# Nanobody design against a Campylobacter concisus periplasmic protein

Target, a periplasmic protein from Campylobacter concisus (possibly one domain of it): MKKVLLFLAVIALNVSAVTSEEVEKSWDNMVNAMAEMRPVYTMKYANELRNQCLKGENCLACEKFIKIPIAAAGLAKFSDSKLGTKLLGMVESYANKIYDHGCHKIGCKAICDLAK

Starting nanobody, numbered sequentially along the chain: QVQLQESGGGLVQTGGSLRLSCKASGRTSDIRSMAWSRQAPGKQREFVASINIRSGRTYYSGSVKGRFTVSRDNAKETVYLQMNDLKPEDSAVYYCAALSVYRRGGTLYVEDYWGRGTQVTVSS

Predicted structure:
Amino acid sequence: MKKVLLFLAVIALNVSAVTSEEVEKSWDNMVNAMAEMRPVYTMKYANELRNQCLKGENCLACEKFIKIPIAAAGLAKFSDSKLGTKLLGMVESYANKIYDHGCHKIGCKAICDLAK
Amino acid sequence: QVQLQESGGGLVQTGGSLRLSCKASGRTSDIRSMAWSRQAPGKQREFVASINIRSGRTYYSGSVKGRFTVSRDNAKETVYLQMNDLKPEDSAVYYCAALSVYRRGGTLYVEDYWGRGTQVTVSS
């Protein structure tokens, strides 16, 4: 009875699980911060995407996180901030954790396919 | 989908002033920031100044801070670079650039656009 009520409460709130809408919002916030030349906010939202992947079960978060360097490709010419290099370094430094969690723990096909 | 056209370059004496303009056309509603970069012969292109289109926040390289001012027109489609106290080291081709957003396959991305450049020459 208690476990059933907790399960229903989690479903009803939908707040305890990372949704695809939340992931897309974090991604869009990161991209807009990039385009507005706001490196602190860009890193904040990139860290959000990392945490949404590693601490959740939503494969979209893991898929978005690994694509951050692609989204940042145009930034190098617009600022002294080195933001693109920082984003690439973050993704590279978490690559093994993202693969282990995304592929082996939660079974994300797109993440498993990266090893092929 | 964004076109940028610079104007206002030319020859000016050391200590003089010059104002560059950059007009954006096309999908200008997607532009989030605009910037100026420059390239002198034999050197790499370097960042000069940028402006966030919506907030008006500006950023400057150390070499131009205090001498150059970037600003925008209320129409949001033209940015300016006011260059004061010009030095021979400021001689370069000045490029206007824009960072915009676009959506492809449901995913939002940043894209950069560049103008053709305008020559600034500062004589001794």

All structures and binding effects here are computed predictions, not measurements.

## CDR3, CDR1 and the target's helices

The first candidate carries L99R in CDR3, where the binder's Leu99 packs against target Ala35 and Phe78. Assuming the binder acquires this change, the complex is predicted to be far less stable. No reliable pose emerges. Arginine is probably too long or too charged for this nonpolar spot.

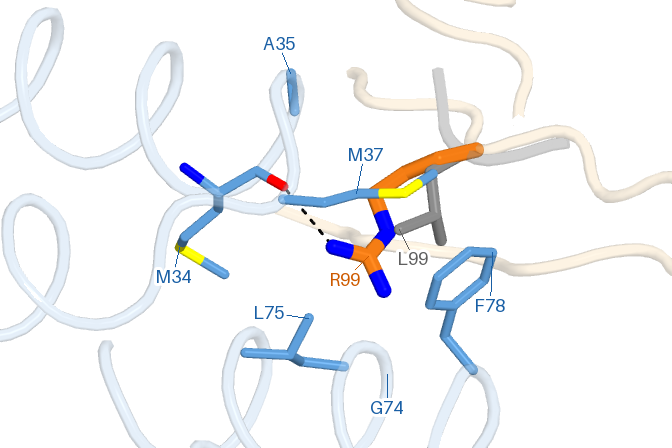
L99R near target Ala35, Met37 and Phe78, with the old side chain gray, the new one orange and target residues blue. Throughout, dashed lines are the polar contacts of just the one model drawn; the text follows the consensus of the predictions, so the two can differ.

L99F replaces the same leucine, together with Y109I at a tyrosine that grazes target Val31. The predicted consequence is greatly weakened binding. The model cannot place the binder with confidence. A rigid ring may crowd position 99, though either change could be responsible.

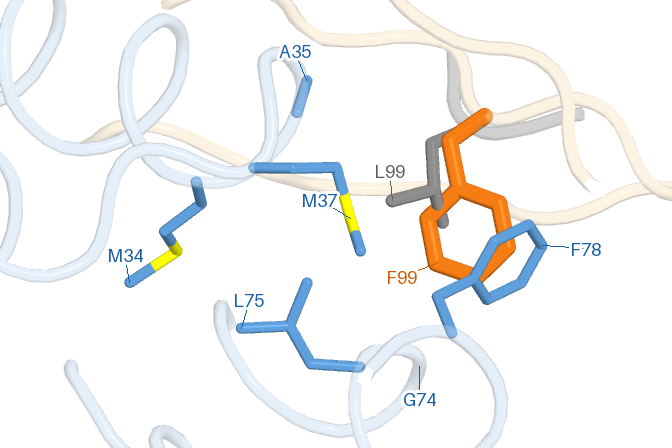
L99F beside target Ala35, Met37, Leu75 and Phe78.

Next come R32N and T107S. The binder's Arg32 hydrogen-bonds to target Asn32 and rests on Ala35 and Glu36, while its Thr107 touches target Trp27 and hydrogen-bonds to Lys64. With both changes in place, predicted binding falls steeply. The pose is uncertain, perhaps because both smaller side chains offer less packing surface.

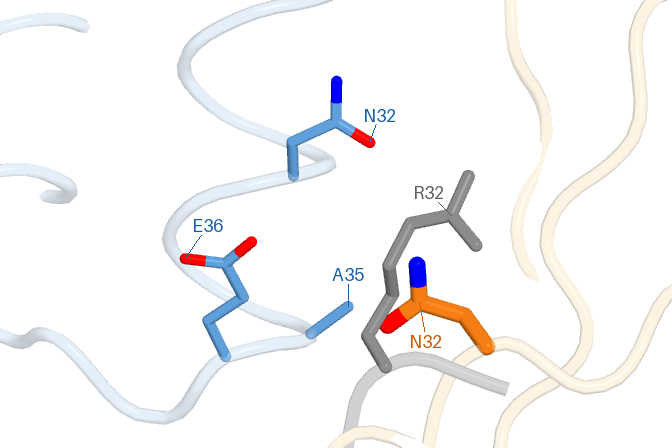
R32N near target Asn32, Ala35 and Glu36.

L108K is paired with D112G. The binder's Leu108 lies on target Asp28 and Val31, its backbone hydrogen-bonded to Trp27, and the binder's Asp112 presses on target Phe78. This variant's predicted binding is stronger than that of the starting design, making it the current lead. Lys108 keeps the leucine's contacts and adds a hydrogen bond to target Asn32, while Gly112 only brushes Phe78. Lysine plausibly offers both a nonpolar stem and a polar tip, and glycine removes a charge beside an aromatic ring. Their contributions cannot be separated.

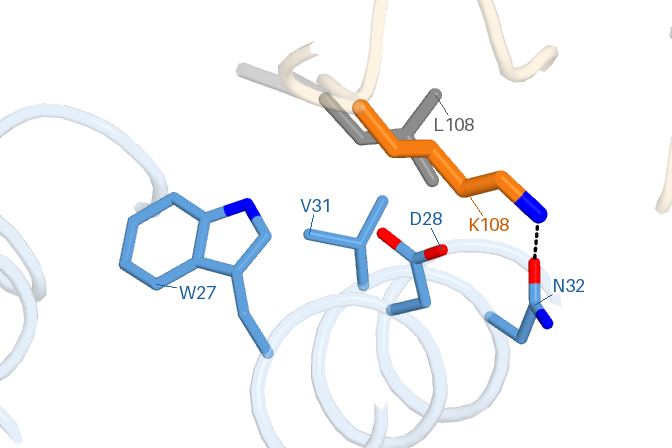
L108K among target Trp27, Asp28, Val31 and Asn32.

## Along CDR3 and across to CDR1

S100G removes a binder side chain that only skims target Ala35. Placed in the current lead, it shifts predicted binding unfavorably. Gly100 is just as peripheral, while the binder's Val101 gains packing on target Val31 and its Val110 loses Ala35. Glycine may make the loop too flexible here.

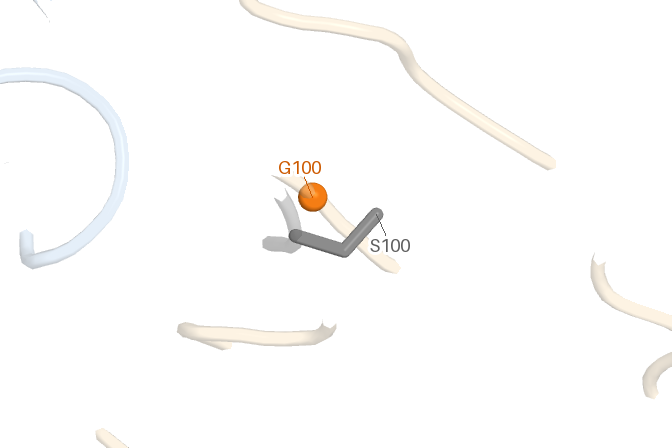
S100G, with no target residue near enough to be drawn.

T107R replaces the binder threonine that meets target Trp27 and Lys64. If the binder takes on this change, the modelled complex is much less stable. No dependable pose is found. Arginine would bring bulk and positive charge close to target Lys64 and Lys67, a likely mismatch.

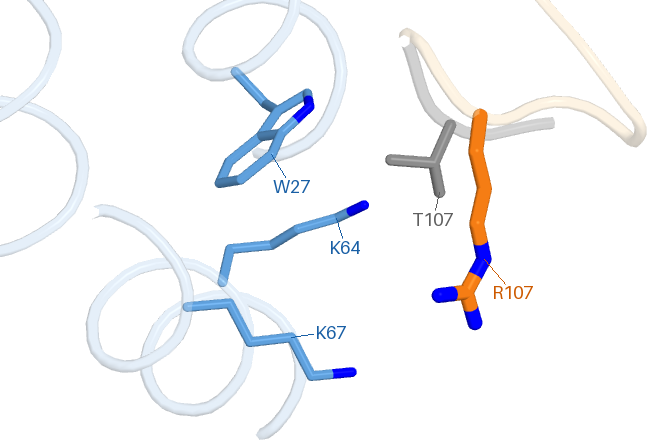
T107R near target Trp27, Lys64 and Lys67.

Another candidate combines S33D and L99I. The binder's Ser33 hydrogen-bonds to the backbone of target Ala35 and touches Glu36 and Met37, and its Leu99 now nestles among target Ala35, Met37, Leu75 and Phe78. The expected consequence is severely weakened binding. The binder's placement is unresolved. Aspartate could be repelled by target Glu36, and isoleucine's branching near the backbone could spoil the fit.

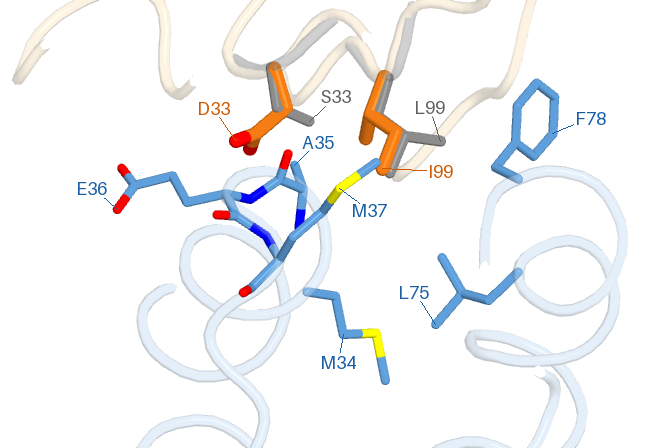
L99I and S33D beside target Ala35, Glu36, Met37 and Phe78.

V101Y and V110W enlarge two binder valines. The first lightly touches target Val31, Asn32 and Ala35, and the second packs on target Met34 and Ala35. With these in place, computed binding drops sharply. There is no trustworthy pose, and one or both rings may be too large to fit against this helix.

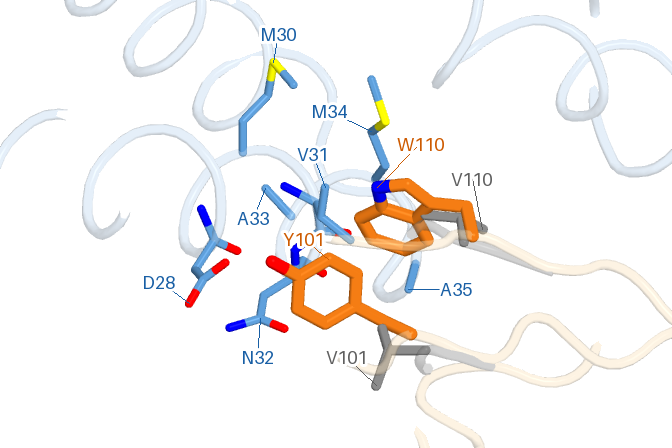
V110W and V101Y along target Val31, Asn32, Met34 and Ala35.

V110P replaces that second valine, alongside A35Q at a binder alanine that now only grazes target Met37 and Phe78. The variant's modelled binding is stronger than the current lead's, and both changes are carried forward. Pro110 packs on target Val31, Met34 and Ala71, Gln35 reaches target Phe78, and the binder's Tyr109 gains contact with target Trp27. Proline may steady the loop against a nonpolar patch while glutamine fills spare room, but neither is tested alone.

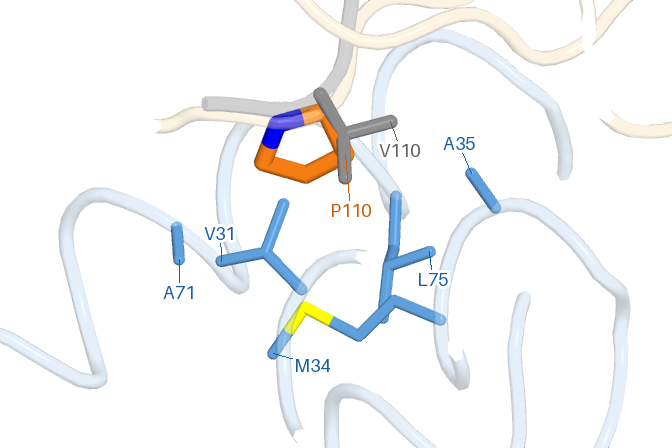
V110P among target Val31, Met34, Ala71 and Leu75.

## The surface around target Glu36 and Phe78

S33D returns with R54I, replacing the binder serine beside target Ala35 and a CDR2 arginine that forms a salt bridge with target Glu36. In the current lead, the pair shifts predicted binding very unfavorably. The pose moves: Asp33 pairs with target Lys67 but sits close to Glu63, and Ile54 skims target Asp113 and Lys116. Both candidates with S33D fare badly, which suggests, without isolating it, that an acid is unwelcome beside target Glu36.

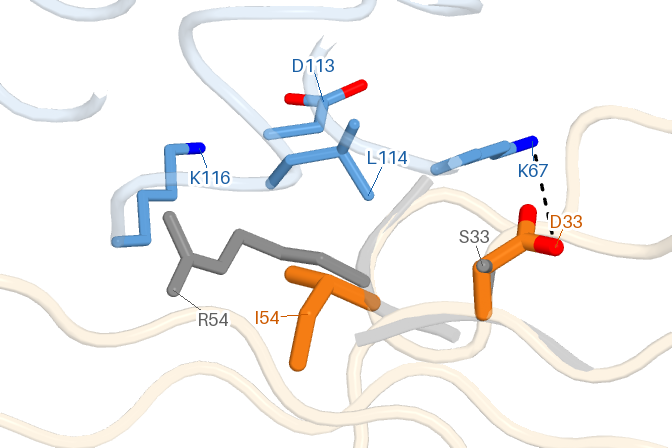
S33D and R54I with target Lys67, Asp113 and Lys116.

L99N and S100A alter the binder leucine on target Ala35, Met37 and Phe78 and the serine that brushes Ala35. Assuming both changes, the complex is predicted to be about as stable as before, so the current lead stays. Asn99 touches target Ala35, Leu75 and Ala76 and hydrogen-bonds to the Ala76 backbone, while Ala100 remains marginal. Asparagine is shaped much like leucine, so position 99 may depend more on shape than on hydrophobicity.

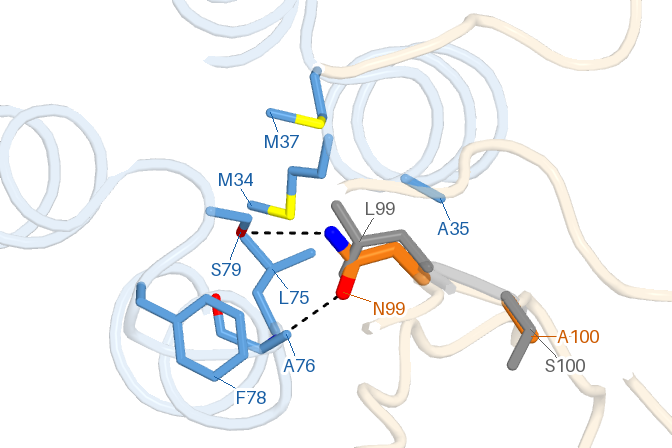
L99N and S100A near target Ala35, Leu75, Ala76 and Phe78.

A98P changes a binder alanine in only faint contact with target Phe78. The computed consequence is greatly weakened binding. No convincing pose results. Proline lacks a backbone NH and may distort the strand leading into CDR3.

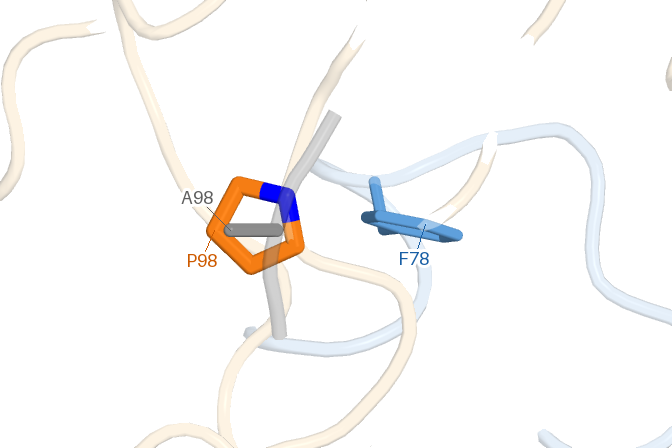
A98P near target Phe78.

A98V replaces the same alanine. With it in place, predicted binding stays about level, and the change is not kept. Val98 also just brushes target Phe78, suggesting that this position matters more for its backbone than for contact.

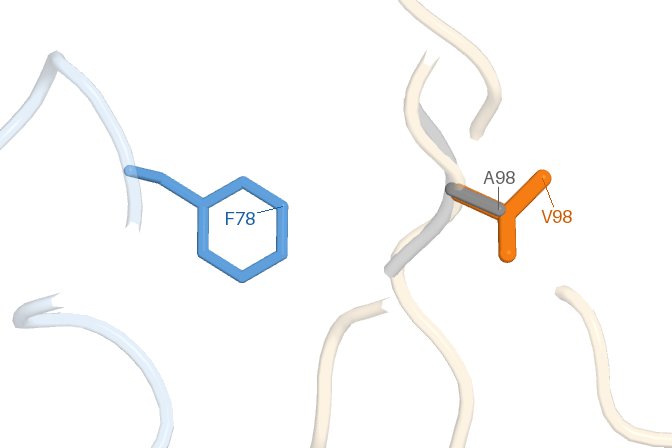
A98V near target Phe78.

R32Y comes with Y109L. The binder's Arg32 lies on target Ala35 and Glu36, and its Tyr109 on target Trp27, Ile70 and Ala71. This variant's expected binding is on par with that of the current lead, which is retained. Tyr32 keeps the packing and hydrogen-bonds to target Glu36, while Leu109 holds only target Ala71. Gains and losses may cancel.

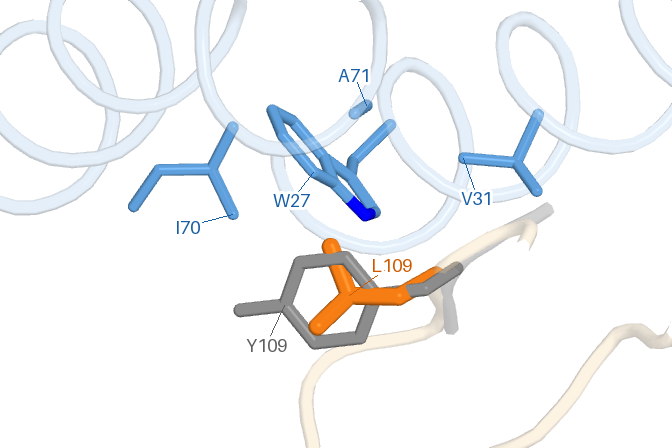
Y109L beside target Trp27, Ile70 and Ala71.

## The base of CDR3 and CDR2

G112N adds a side chain where the binder's glycine skims target Gly74 and Phe78. Introduced into the current lead, it shifts modelled binding unfavorably. Asn112 hydrogen-bonds to the backbone of target Gly74, but the binder's Trp114 loses its packing on Phe78 and its Ser33 loses Glu36. The new bond may cost more in fit than it returns.

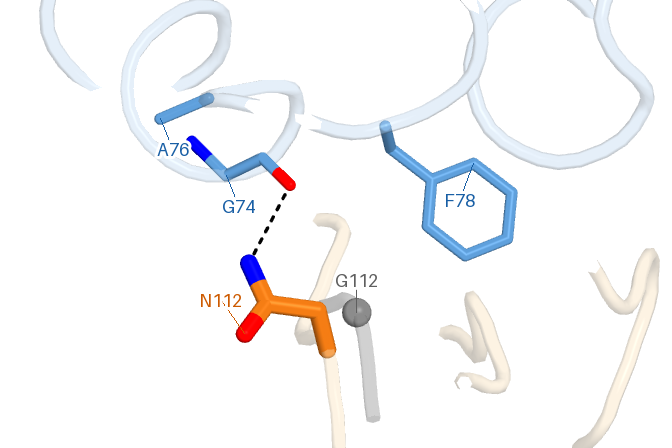
G112N near target Gly74, Ala76 and Phe78.

R54A trims the binder arginine that pairs with target Glu36. Should the binder acquire it, the complex is expected to be about as stable as before, and the current lead stands. Ala54 makes no lasting target contact. The salt bridge apparently adds little, which points further toward S33D as the trouble in the earlier pairing with R54I.

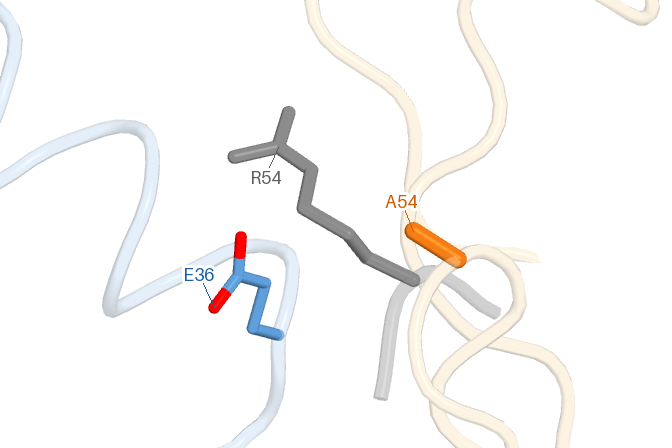
R54A near target Glu36.

A97Y and R103N alter a binder alanine packed on target Phe78 and an arginine salt-bridged to target Asp28. The predicted consequence is much weaker binding. Tyr97 still meets Phe78, but Asn103 has no steady partner, and the binder's Lys108 loses target Val31 and Asn32. Losing the charge pair may loosen the loop, although crowding by tyrosine could also contribute.

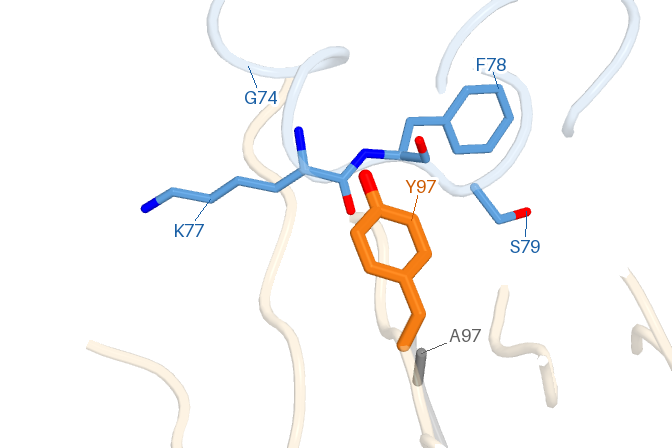
A97Y beside target Gly74, Lys77 and Phe78.

S50N changes a CDR2 serine that rests on target Met37. With it in place, predicted binding rises, and this candidate becomes the current lead. Asn50 packs on the same methionine. The slightly larger side chain may fit more snugly, but the contacts do not explain the gain.

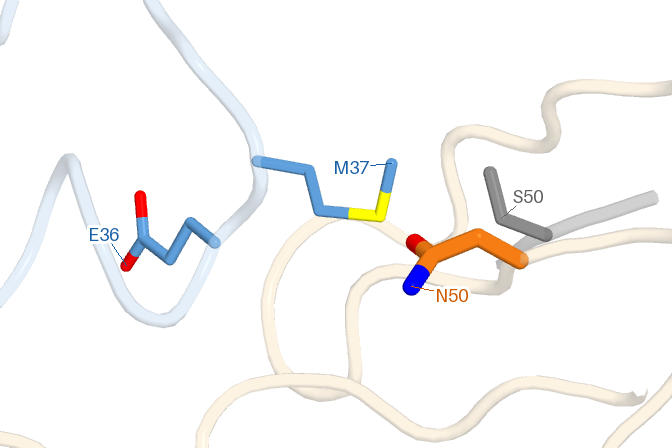
S50N beside target Glu36 and Met37.

## The whole interface

The best design carries A35Q, S50N, L108K, V110P and D112G. It is predicted to bind far better than the starting nanobody, with a confidently modelled interface.

Final sequence: QVQLQESGGGLVQTGGSLRLSCKASGRTSDIRSMQWSRQAPGKQREFVANINIRSGRTYYSGSVKGRFTVSRDNAKETVYLQMNDLKPEDSAVYYCAALSVYRRGGTKYPEGYWGRGTQVTVSS

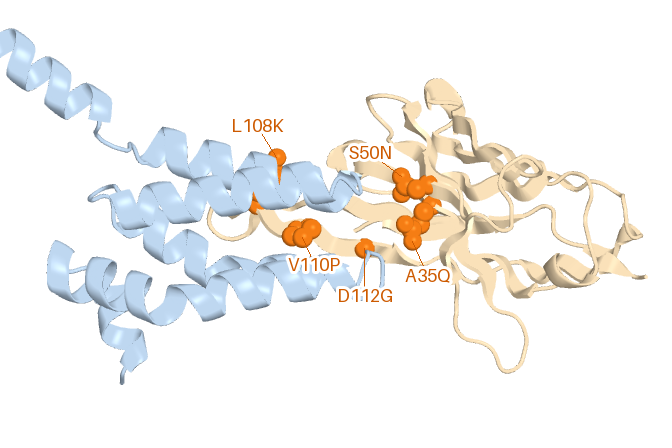
The final complex, with the target pale blue, the binder pale orange and side chains that differ from the start as orange spheres.

Around target Met37 and Phe78, the predictions favor close packing by binder Gln35, Phe47, Asn50, Ala97, Leu99 and Trp114. Position 99 suits leucine's shape, with asparagine tolerated, and position 112 appears to suit glycine.

Along the target helices, they favor binder Arg103 opposite Asp28, a compact hydrogen-bonding Thr107 by Trp27 and Lys64, Lys108 reaching Asn32, and Pro110 on Val31, Ala71 and Leu75. In CDR1, a small, neutral Ser33 bonds to the backbone of target Ala35. Binder positions 32 and 109 allow some variation, and Arg54 seems dispensable.

The predictions argue against arginine at binder positions 99 and 107, proline at 98, glycine at 100 and asparagine at 112. On evidence from paired changes only, they also disfavor aspartate at 33, loss of Arg103, isoleucine at 99, and aromatic rings at 97, 99, 101 and 110.